Tuning a minibinder against a bacterial DNA methyltransferase

The surface covered by this binder combines basic side chains, exposed loop backbone and hydrophobic patches. It belongs to a bacterial adenine-specific, site-specific DNA methyltransferase, and the binder is a 94-residue protein with three helices. All structures and binding outcomes here are computed predictions, and none is an experimental measurement.

Target sequence: MDALIGWIGGKRLLRKVIAPYVPKDITGFIEPFGGAAWMLLYKEKWAELEVYNDLDNRLVNLFLQVKYHPDELIKELDWLVASRKLFGDILKQEGLTEIQRAARFMFLITRSYGSKGDSFGISQKRGVSSMCNRLERIKELHKRLDMVIIENLSYEKVIEKYDTKSNFFYCDPPYMQGYTYENSKQFSHEDLCAKLKKIKGRFILSYDDNPEVLKLYKGFDIKHVTRTKGINRKQGKSEFKEVIIANFDLVESDQEIALTKAKTKVKTTRDIRGIS

Starting binder sequence: SVKFSEEEELFVDIILDEVSDYSREAMAEAAGEGLTLEELEAEFEAILRELQEYIEAHKDEFSDEAVDFMMDELDAVYAFTSFFVLEAYMKAQQ

Predicted structure:
Amino acid sequence: MDALIGWIGGKRLLRKVIAPYVPKDITGFIEPFGGAAWMLLYKEKWAELEVYNDLDNRLVNLFLQVKYHPDELIKELDWLVASRKLFGDILKQEGLTEIQRAARFMFLITRSYGSKGDSFGISQKRGVSSMCNRLERIKELHKRLDMVIIENLSYEKVIEKYDTKSNFFYCDPPYMQGYTYENSKQFSHEDLCAKLKKIKGRFILSYDDNPEVLKLYKGFDIKHVTRTKGINRKQGKSEFKEVIIANFDLVESDQEIALTKAKTKVKTTRDIRGIS
Amino acid sequence: SVKFSEEEELFVDIILDEVSDYSREAMAEAAGEGLTLEELEAEFEAILRELQEYIEAHKDEFSDEAVDFMMDELDAVYAFTSFFVLEAYMKAQQ
């Protein structure tokens, strides 16, 4: 299923590349850097034990309210959607309850708000119906989260809690280059590497294709993934490069190559006219 | 949830991944060099408007549901990026 707030982390395409490499003989599937839960939500069930973790309190609270209080969250969001003339007032006030805080957080990050006080024109013209579509996704996510354990720990603590030989970890840390809302404290890429070197379980780690990353994870199994950026390129860059890093044998896959090639060929500007 | 054709899925994949990349770049620029908040937001708005215009120009090639989904996600990325660009900009000025 698609993530409720899927633009966080941008893994809609990359998860399709990673998923074939996730081992089938696992008892647990853990995301220490959960984000929008793109990998978790790729399948209806990865393993008997499924754990979502994120350090961000606002994001974890949203997932908790979807899991435990979906009807009350929907009611709060319905009120906010119906009261859109109060948008500016909502920006000035936090909710008093965890449900209200989750609703206001989701509302703020799904409604456009420009520096000039007027939104970018898409959301205002589309109105209430676009938020209603997201409300339906809350019900689907609620069902998916039923047996999922939701943690709000550091990645170190969640790894320590769940690290066994039969568990699998998908790690999507902050990229070497870039700001993310998830990195509210100084994040050490070296400390993550040191932790993953001691892990008993198996992991897949995604990063930007950066010389510092390659140096840090020298000796691990590394697969390079390239996707084309074909639609609004500044400075002529046409590719975005990522790496997948594992502590187990990533089998070279013609499926991965074929999938990547098919997607890049279709997305050139002259190919987008609906010709396959 | 909405089901898309294979062609629609690929189009949605590339649009949303592209806009997520630009959102990350805008937030990184907000943490860095001497642009005003207004310049940062205008730069990102220009990118999103180009994507919106691109989707609009091709809307007859896809279902209304796929077009609506992409437009909704563009709006949400704009809201998300604007909120966190402001946050990153304020940190860089302190």
């Amino acid at each position: 299923m698609d993530a409720l707030i899927g633009w966080i982390g941008g893994k809609r395409l990359l998860r399709k590349v990673i998923a074939p490499y996730v081992p089938k003989d696992i008892t647990g599937f853990i995301e220490p850097f959960g984000g929008a839960a793109w990998m978790l939500l790729y399948k209806e069930k990865w393993a008997e034990l499924e754990v979502y973790n994120d350090l961000d309190n606002r994001l974890v609270n949203l997932f908790l309210q979807v899991k435990y209080h979906p009807d009350e969250l929907i009611k709060e969001l319905d009120w906010l959607v119906a009261s859109r003339k109060l948008f500016g007032d909502i920006l000035k006030q936090e909710g008093l309850t965890e449900i209200q805080r989750a609703a206001r957080f989701m509302f703020l990050i799904t409604r456009s708000y420009g520096s000039k006080g007027d939104s970018f024109g898409i959301s205002q013209k589309r109105g209430v119906s676009s938020m209603c579509n997201r409300l339906e996704r809350i019900k689907e996510l609620h069902k998916r989260l039923d047996m999922v354990i939701i943690e709000n720990l550091s990645y170190e603590k969640v790894i320590e809690k769940y690290d066994t030989k039969s568990n699998f970890f998908y790690c999507d840390p902050p990229y070497m280059q870039g700001y993310t809302y998830e990195n509210s404290k100084q994040f050490s890429h070296e400390d993550l590497c040191a932790k993953l070197k001691k892990i008993k379980g198996r992991f897949i780690l995604s990063y930007d294709d950066n010389p510092e990353v390659l140096k840090l994870y020298k000796g691990f199994d590394i697969k390079h993934v390239t996707r084309t950026k074909g639609i609004n390129r500044k400075q002529g860059k046409s590719e975005f490069k990522e790496v997948i890093i594992a502590n187990f044998d990533l089998v070279e896959s013609d499926q991965e190559i074929a999938l990547t090639k098919a997607k890049t060929k279709v997305k050139t500007t002259r190919d987008i006219r609906g010709i396959s | 949830s909405v089901k898309f054709s294979e062609e629609e899925e690929l189009f949605v994949d590339i649009i949303l991944d592209e806009v997520s990349d630009y959102s990350r770049e805008a937030m990184a620029e907000a943490a860095g060099e001497g642009l005003t908040l207004e310049e940062l937001e205008a730069e990102f708005e220009a990118i999103l408007r180009e994507l919106q215009e691109y989707i609009e120009a091709h809307k007859d090639e896809f279902s209304d549901e796929a077009v609506d989904f992409m437009m909704d996600e563009l709006d949400a990325v704009y809201a998300f990026t604007s909120f966190f660009v402001l946050e990153a900009y304020m940190k860089a000025q302190q």

Mutations are always in the binder. Each variant is compared with the parent sequence, meaning the best design so far.

The first variant has I to E at position 14, D to W at 17 and E to W at 87. All told, it is predicted to bind more weakly. The original residues only graze the target, with D17 lying beside target residues G10 to L14. Tryptophan may be too large there, but the variant has no reliable pose to inspect.

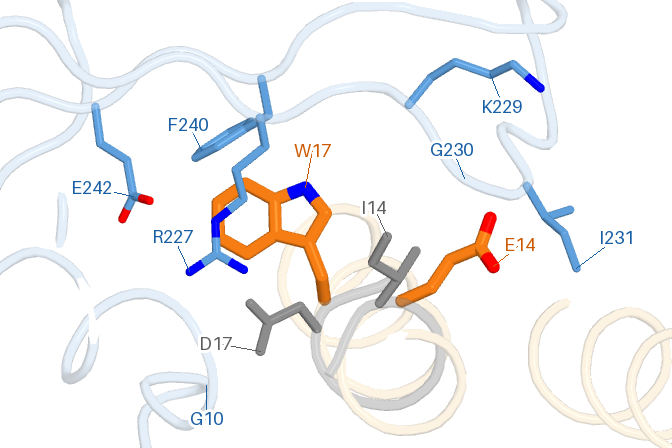
D to W at 17 and I to E at 14 near target G10, R227 and I231, with old side chains gray, new ones orange and target residues blue. Only one of the repeated predictions is pictured each time, with dashes for its possible hydrogen bonds; the text counts only contacts that most of the models share.

Next come S to T at position 1 and E to Y at 73. The expected effect on affinity is detrimental. Binder E73, in helix 3, rests against target W7 and forms salt bridges with R134 and R137. The new pose is uncertain, but neutral tyrosine cannot replace those charge pairs.

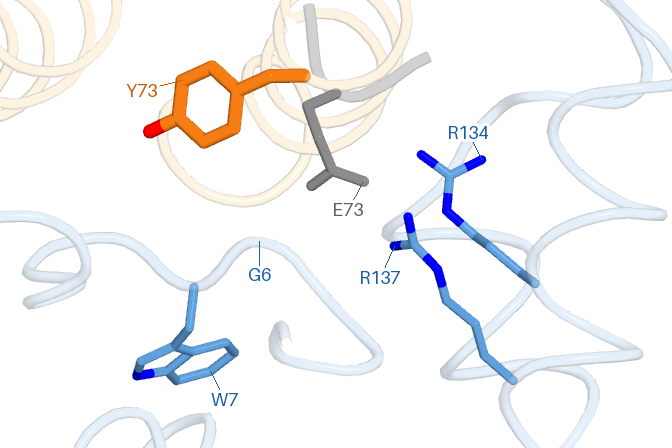
E to Y at 73, with target W7, R134 and R137.

If you mutate I to R at position 15 and Y to A at 78, predicted binding goes down. Binder I15 brushes target I231, while Y78 lies against target S112 and F120. Losing the ring is a plausible cause, although no dependable complex emerges.

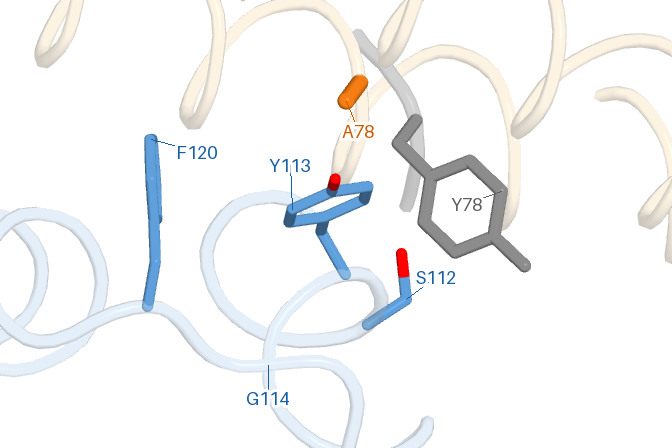
Y to A at 78, with target S112 and F120.

With A to L at positions 28 and 79 and F to Y at 80, the modelled interface binds worse. Binder A79 sits against target I109, R111 and S112, and F80 meets target W7, I8, I109 and Y181. This patch may lack room for larger groups, but the variant cannot be placed with confidence.

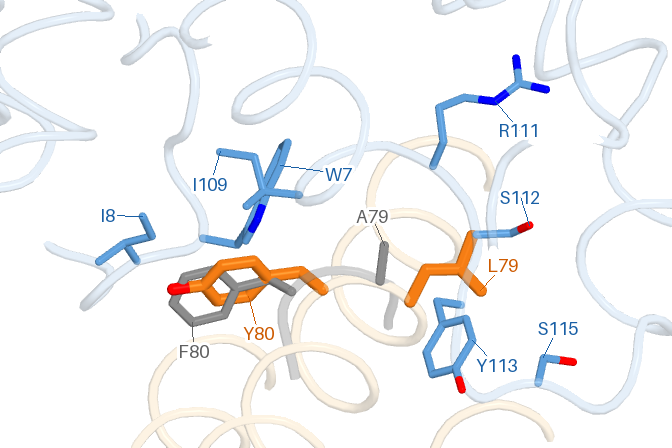
A to L at 79 and F to Y at 80, with target W7, I109 and S112.

Another variant pairs D to F at position 13 with A to K at 79. Overall, it is expected to bind more weakly. Phenylalanine cannot keep the salt bridges from binder D13 to target R12 and K16, and lysine could bring positive charge near target R111. Either might hurt, and the pose is unreliable.

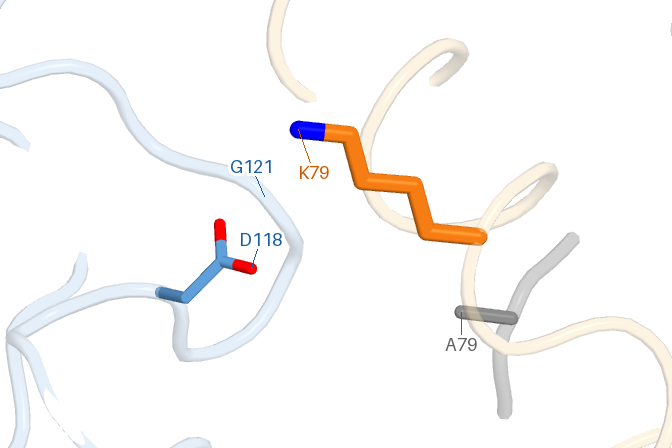
A to K at 79, with the old binder laid onto the new pose and target D118 and G121 drawn.

For I to Y at position 14, Y to T at 22 and R to L at 24, the computed effect on affinity is unfavorable. Binder I14 and Y22 make only glancing contacts, and R24 sits near the like charge of target R227. No trustworthy pose results, and the old contacts do not explain the loss.

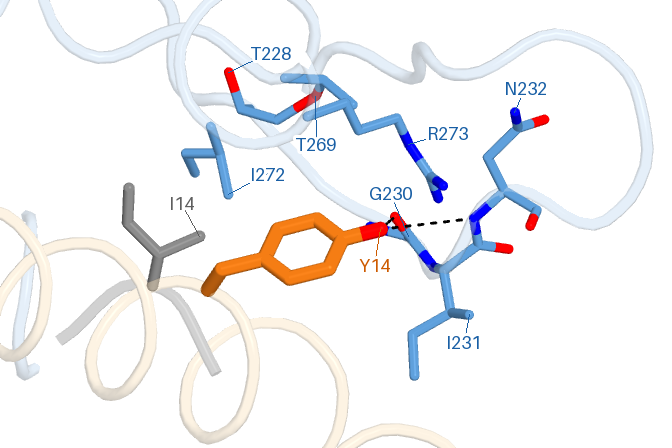
I to Y at 14, with target G230, I231 and I272.

If you change L to F at position 10 and I to E at 47, predicted binding stays about the same. Binder L10 leans on target K267, which phenylalanine scarcely reaches, and position 47 has no consistent contact either way. Binder D17 gains a salt bridge to target R227 without evident net benefit. The starting design remains the parent sequence.

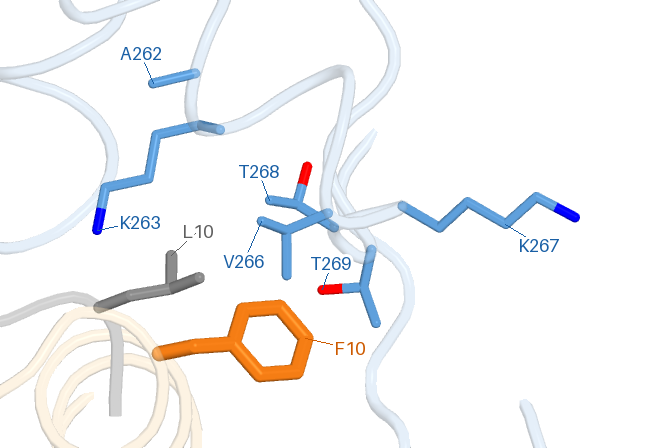
L to F at 10, with target K263, V266 and K267.

With E to D at position 18 and A to N at 28, the interface is predicted to bind better. Binder E18 simply rests on target K229, whereas the shorter D18 forms a salt bridge with it and hydrogen bonds to the backbone of G230 and I231. Binder N28 settles against target G178. These gains may outweigh the salt bridges lost at target R12, though neither mutation is tested alone. This variant becomes the parent sequence.

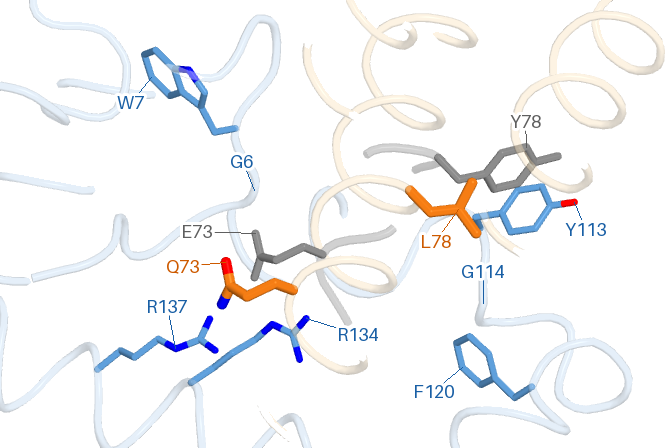
E to Q at 73 and Y to L at 78, with target F120, R134 and R137.



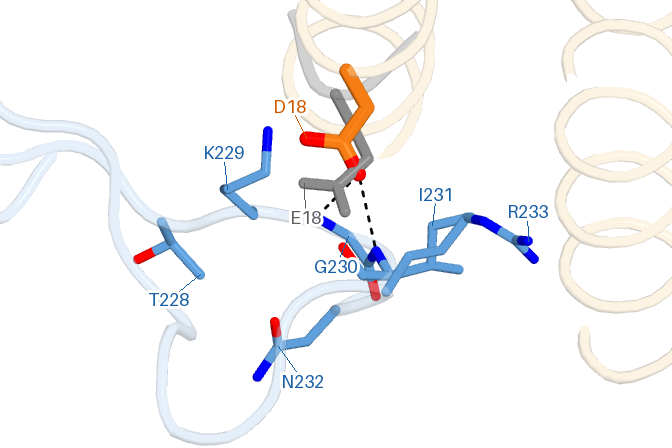
E to D at 18, with target K229, G230 and I231.

Ranked just before that change of parent, and so against the starting design, is a variant with E to Q at position 73 and Y to L at 78. All told, it is predicted to bind more weakly and is not kept. Glutamine lacks the charge that pairs with target R134 and R137, and leucine lacks the ring that meets target F120. Without a credible pose, the two cannot be separated.

In the parent sequence carrying D18 and N28, consider D to W at position 13, D to Y at 17 and N to I at 28. The predicted effect on affinity is severely detrimental. Binder D13 pairs with target K16, D17 hydrogen bonds to the backbone of target R12 and L13, and N28 touches target G178. Bulkier, less polar replacements probably disrupt this arrangement, although their placement is unresolved.

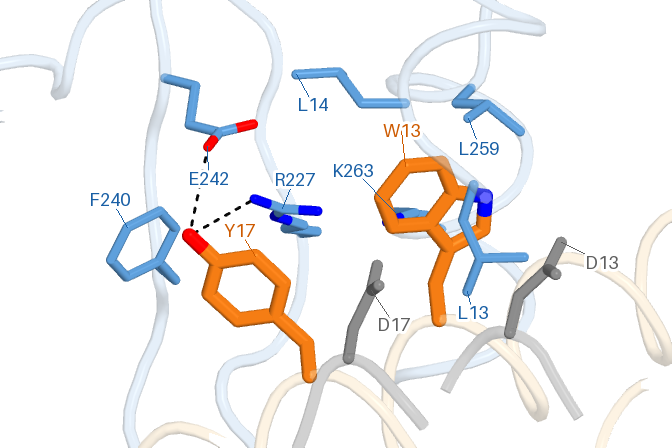
D to Y at 17 and D to W at 13, with target L13, L14 and R227.

If you introduce E to Y at position 6 and D to N at 68, computed binding drops. Position 6 has little contact before or after. Binder D68 forms a salt bridge with target R126, which the neutral amide hardly touches, so the missing charge may matter. Binder D17 also loses its hydrogen bond to the target R12 backbone.

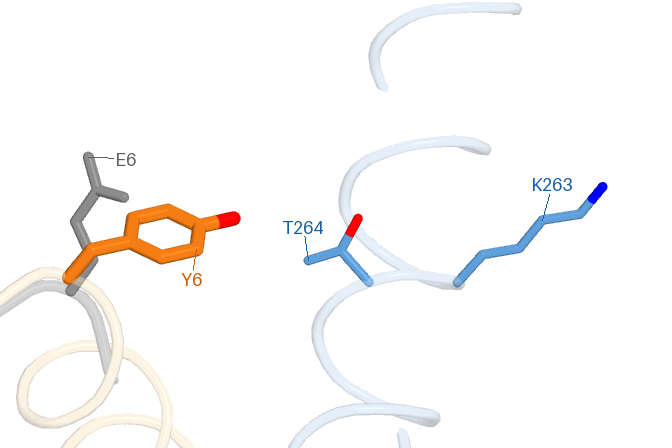
E to Y at 6, with target K263 and T264.

For L to K at position 16 and E to M at 25, the modelled interface binds less well. Binder L16 lies against target R12; lysine keeps that contact and reaches target W38, but puts two positive charges together. Methionine gives up the salt bridge from binder E25 to target K234. Both changes appear ill suited to a basic surface.

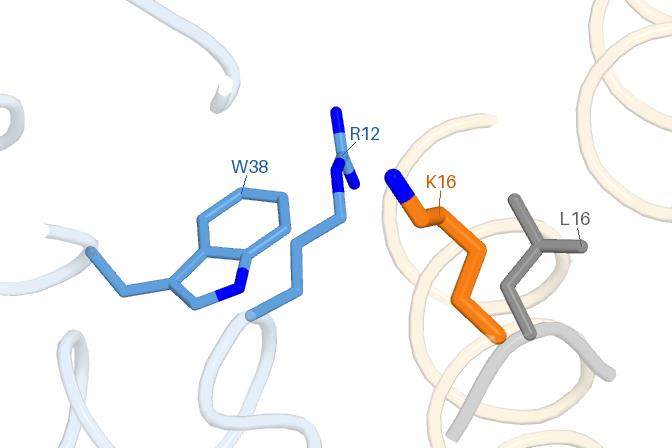
L to K at 16, with target R12 and W38.

The next variant has F to A at position 11, R to G at 24 and L to F at 74. Altogether, it is predicted to bind far more strongly. Glycine removes a positive charge beside target R227, F74 makes a new contact with target F120, and position 11 stays out of the interface. Binder D17 also gains a hydrogen bond to the target K11 backbone. Reduced repulsion and aromatic packing may both help, although removing R24 was not enough in the earlier variant with leucine there. All three mutations enter the parent sequence.

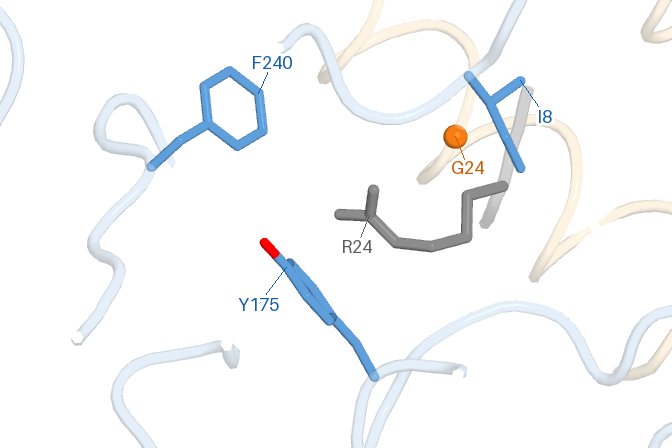
R to G at 24, with target I8, Y175 and F240.

For Y to V at position 22 and Y to F at 78, the expected effect on affinity is beneficial. Valine still meets target I231 and R233, despite losing a hydrogen bond to the latter's backbone. Phenylalanine keeps the contact with target F120 but leaves S112. The pose shifts, adding a salt bridge from binder D13 to target R12 and packing between binder I14 and target V266, so the benefit may be indirect. Both mutations are kept.

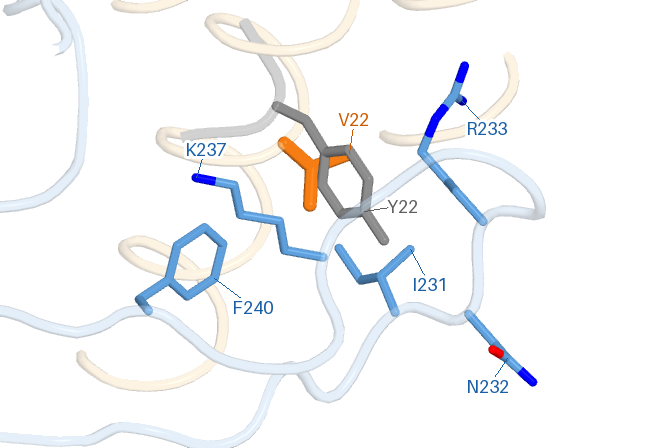
Y to V at 22, with target I231 and R233.

The best design therefore carries A11, D18, V22, G24, N28, F74 and F78. Its interface is modelled with confidence, and its predicted binding is far better than that of the start.

Final binder sequence: SVKFSEEEELAVDIILDDVSDVSGEAMNEAAGEGLTLEELEAEFEAILRELQEYIEAHKDEFSDEAVDFMMDEFDAVFAFTSFFVLEAYMKAQQ

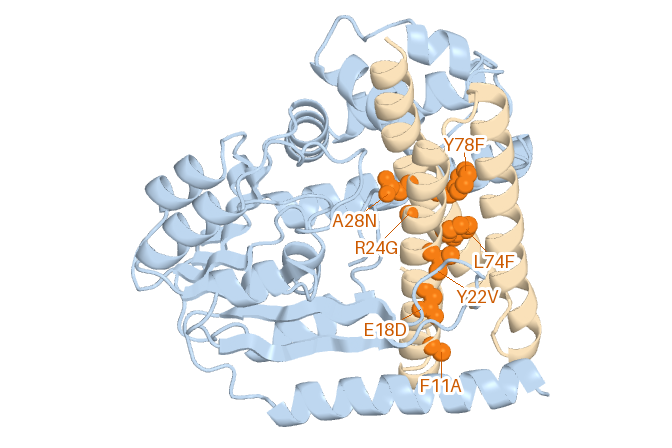
The final complex, with the target pale blue, the binder pale orange and side chains that differ from the start as orange spheres.

The predictions favor an acidic face on binder helix 1: D13 for target R12 and K16, D17 for the target backbone from K11 to L13, and D18 and D21 for target R227. They also favor small residues at binder positions 24 and 79, and a polar N28 that hydrogen bonds to target T180. On helix 3, E73 pairs with target R12, R134 and R137, an aromatic ring at 78 meets target F120, and F80 covers target W7, I8 and I109. They disfavor bulky replacements at binder positions 13, 17 and 79, loss of the acid at 73, and positive charge beside target arginines. Because every variant combines mutations, each of these preferences remains an inference.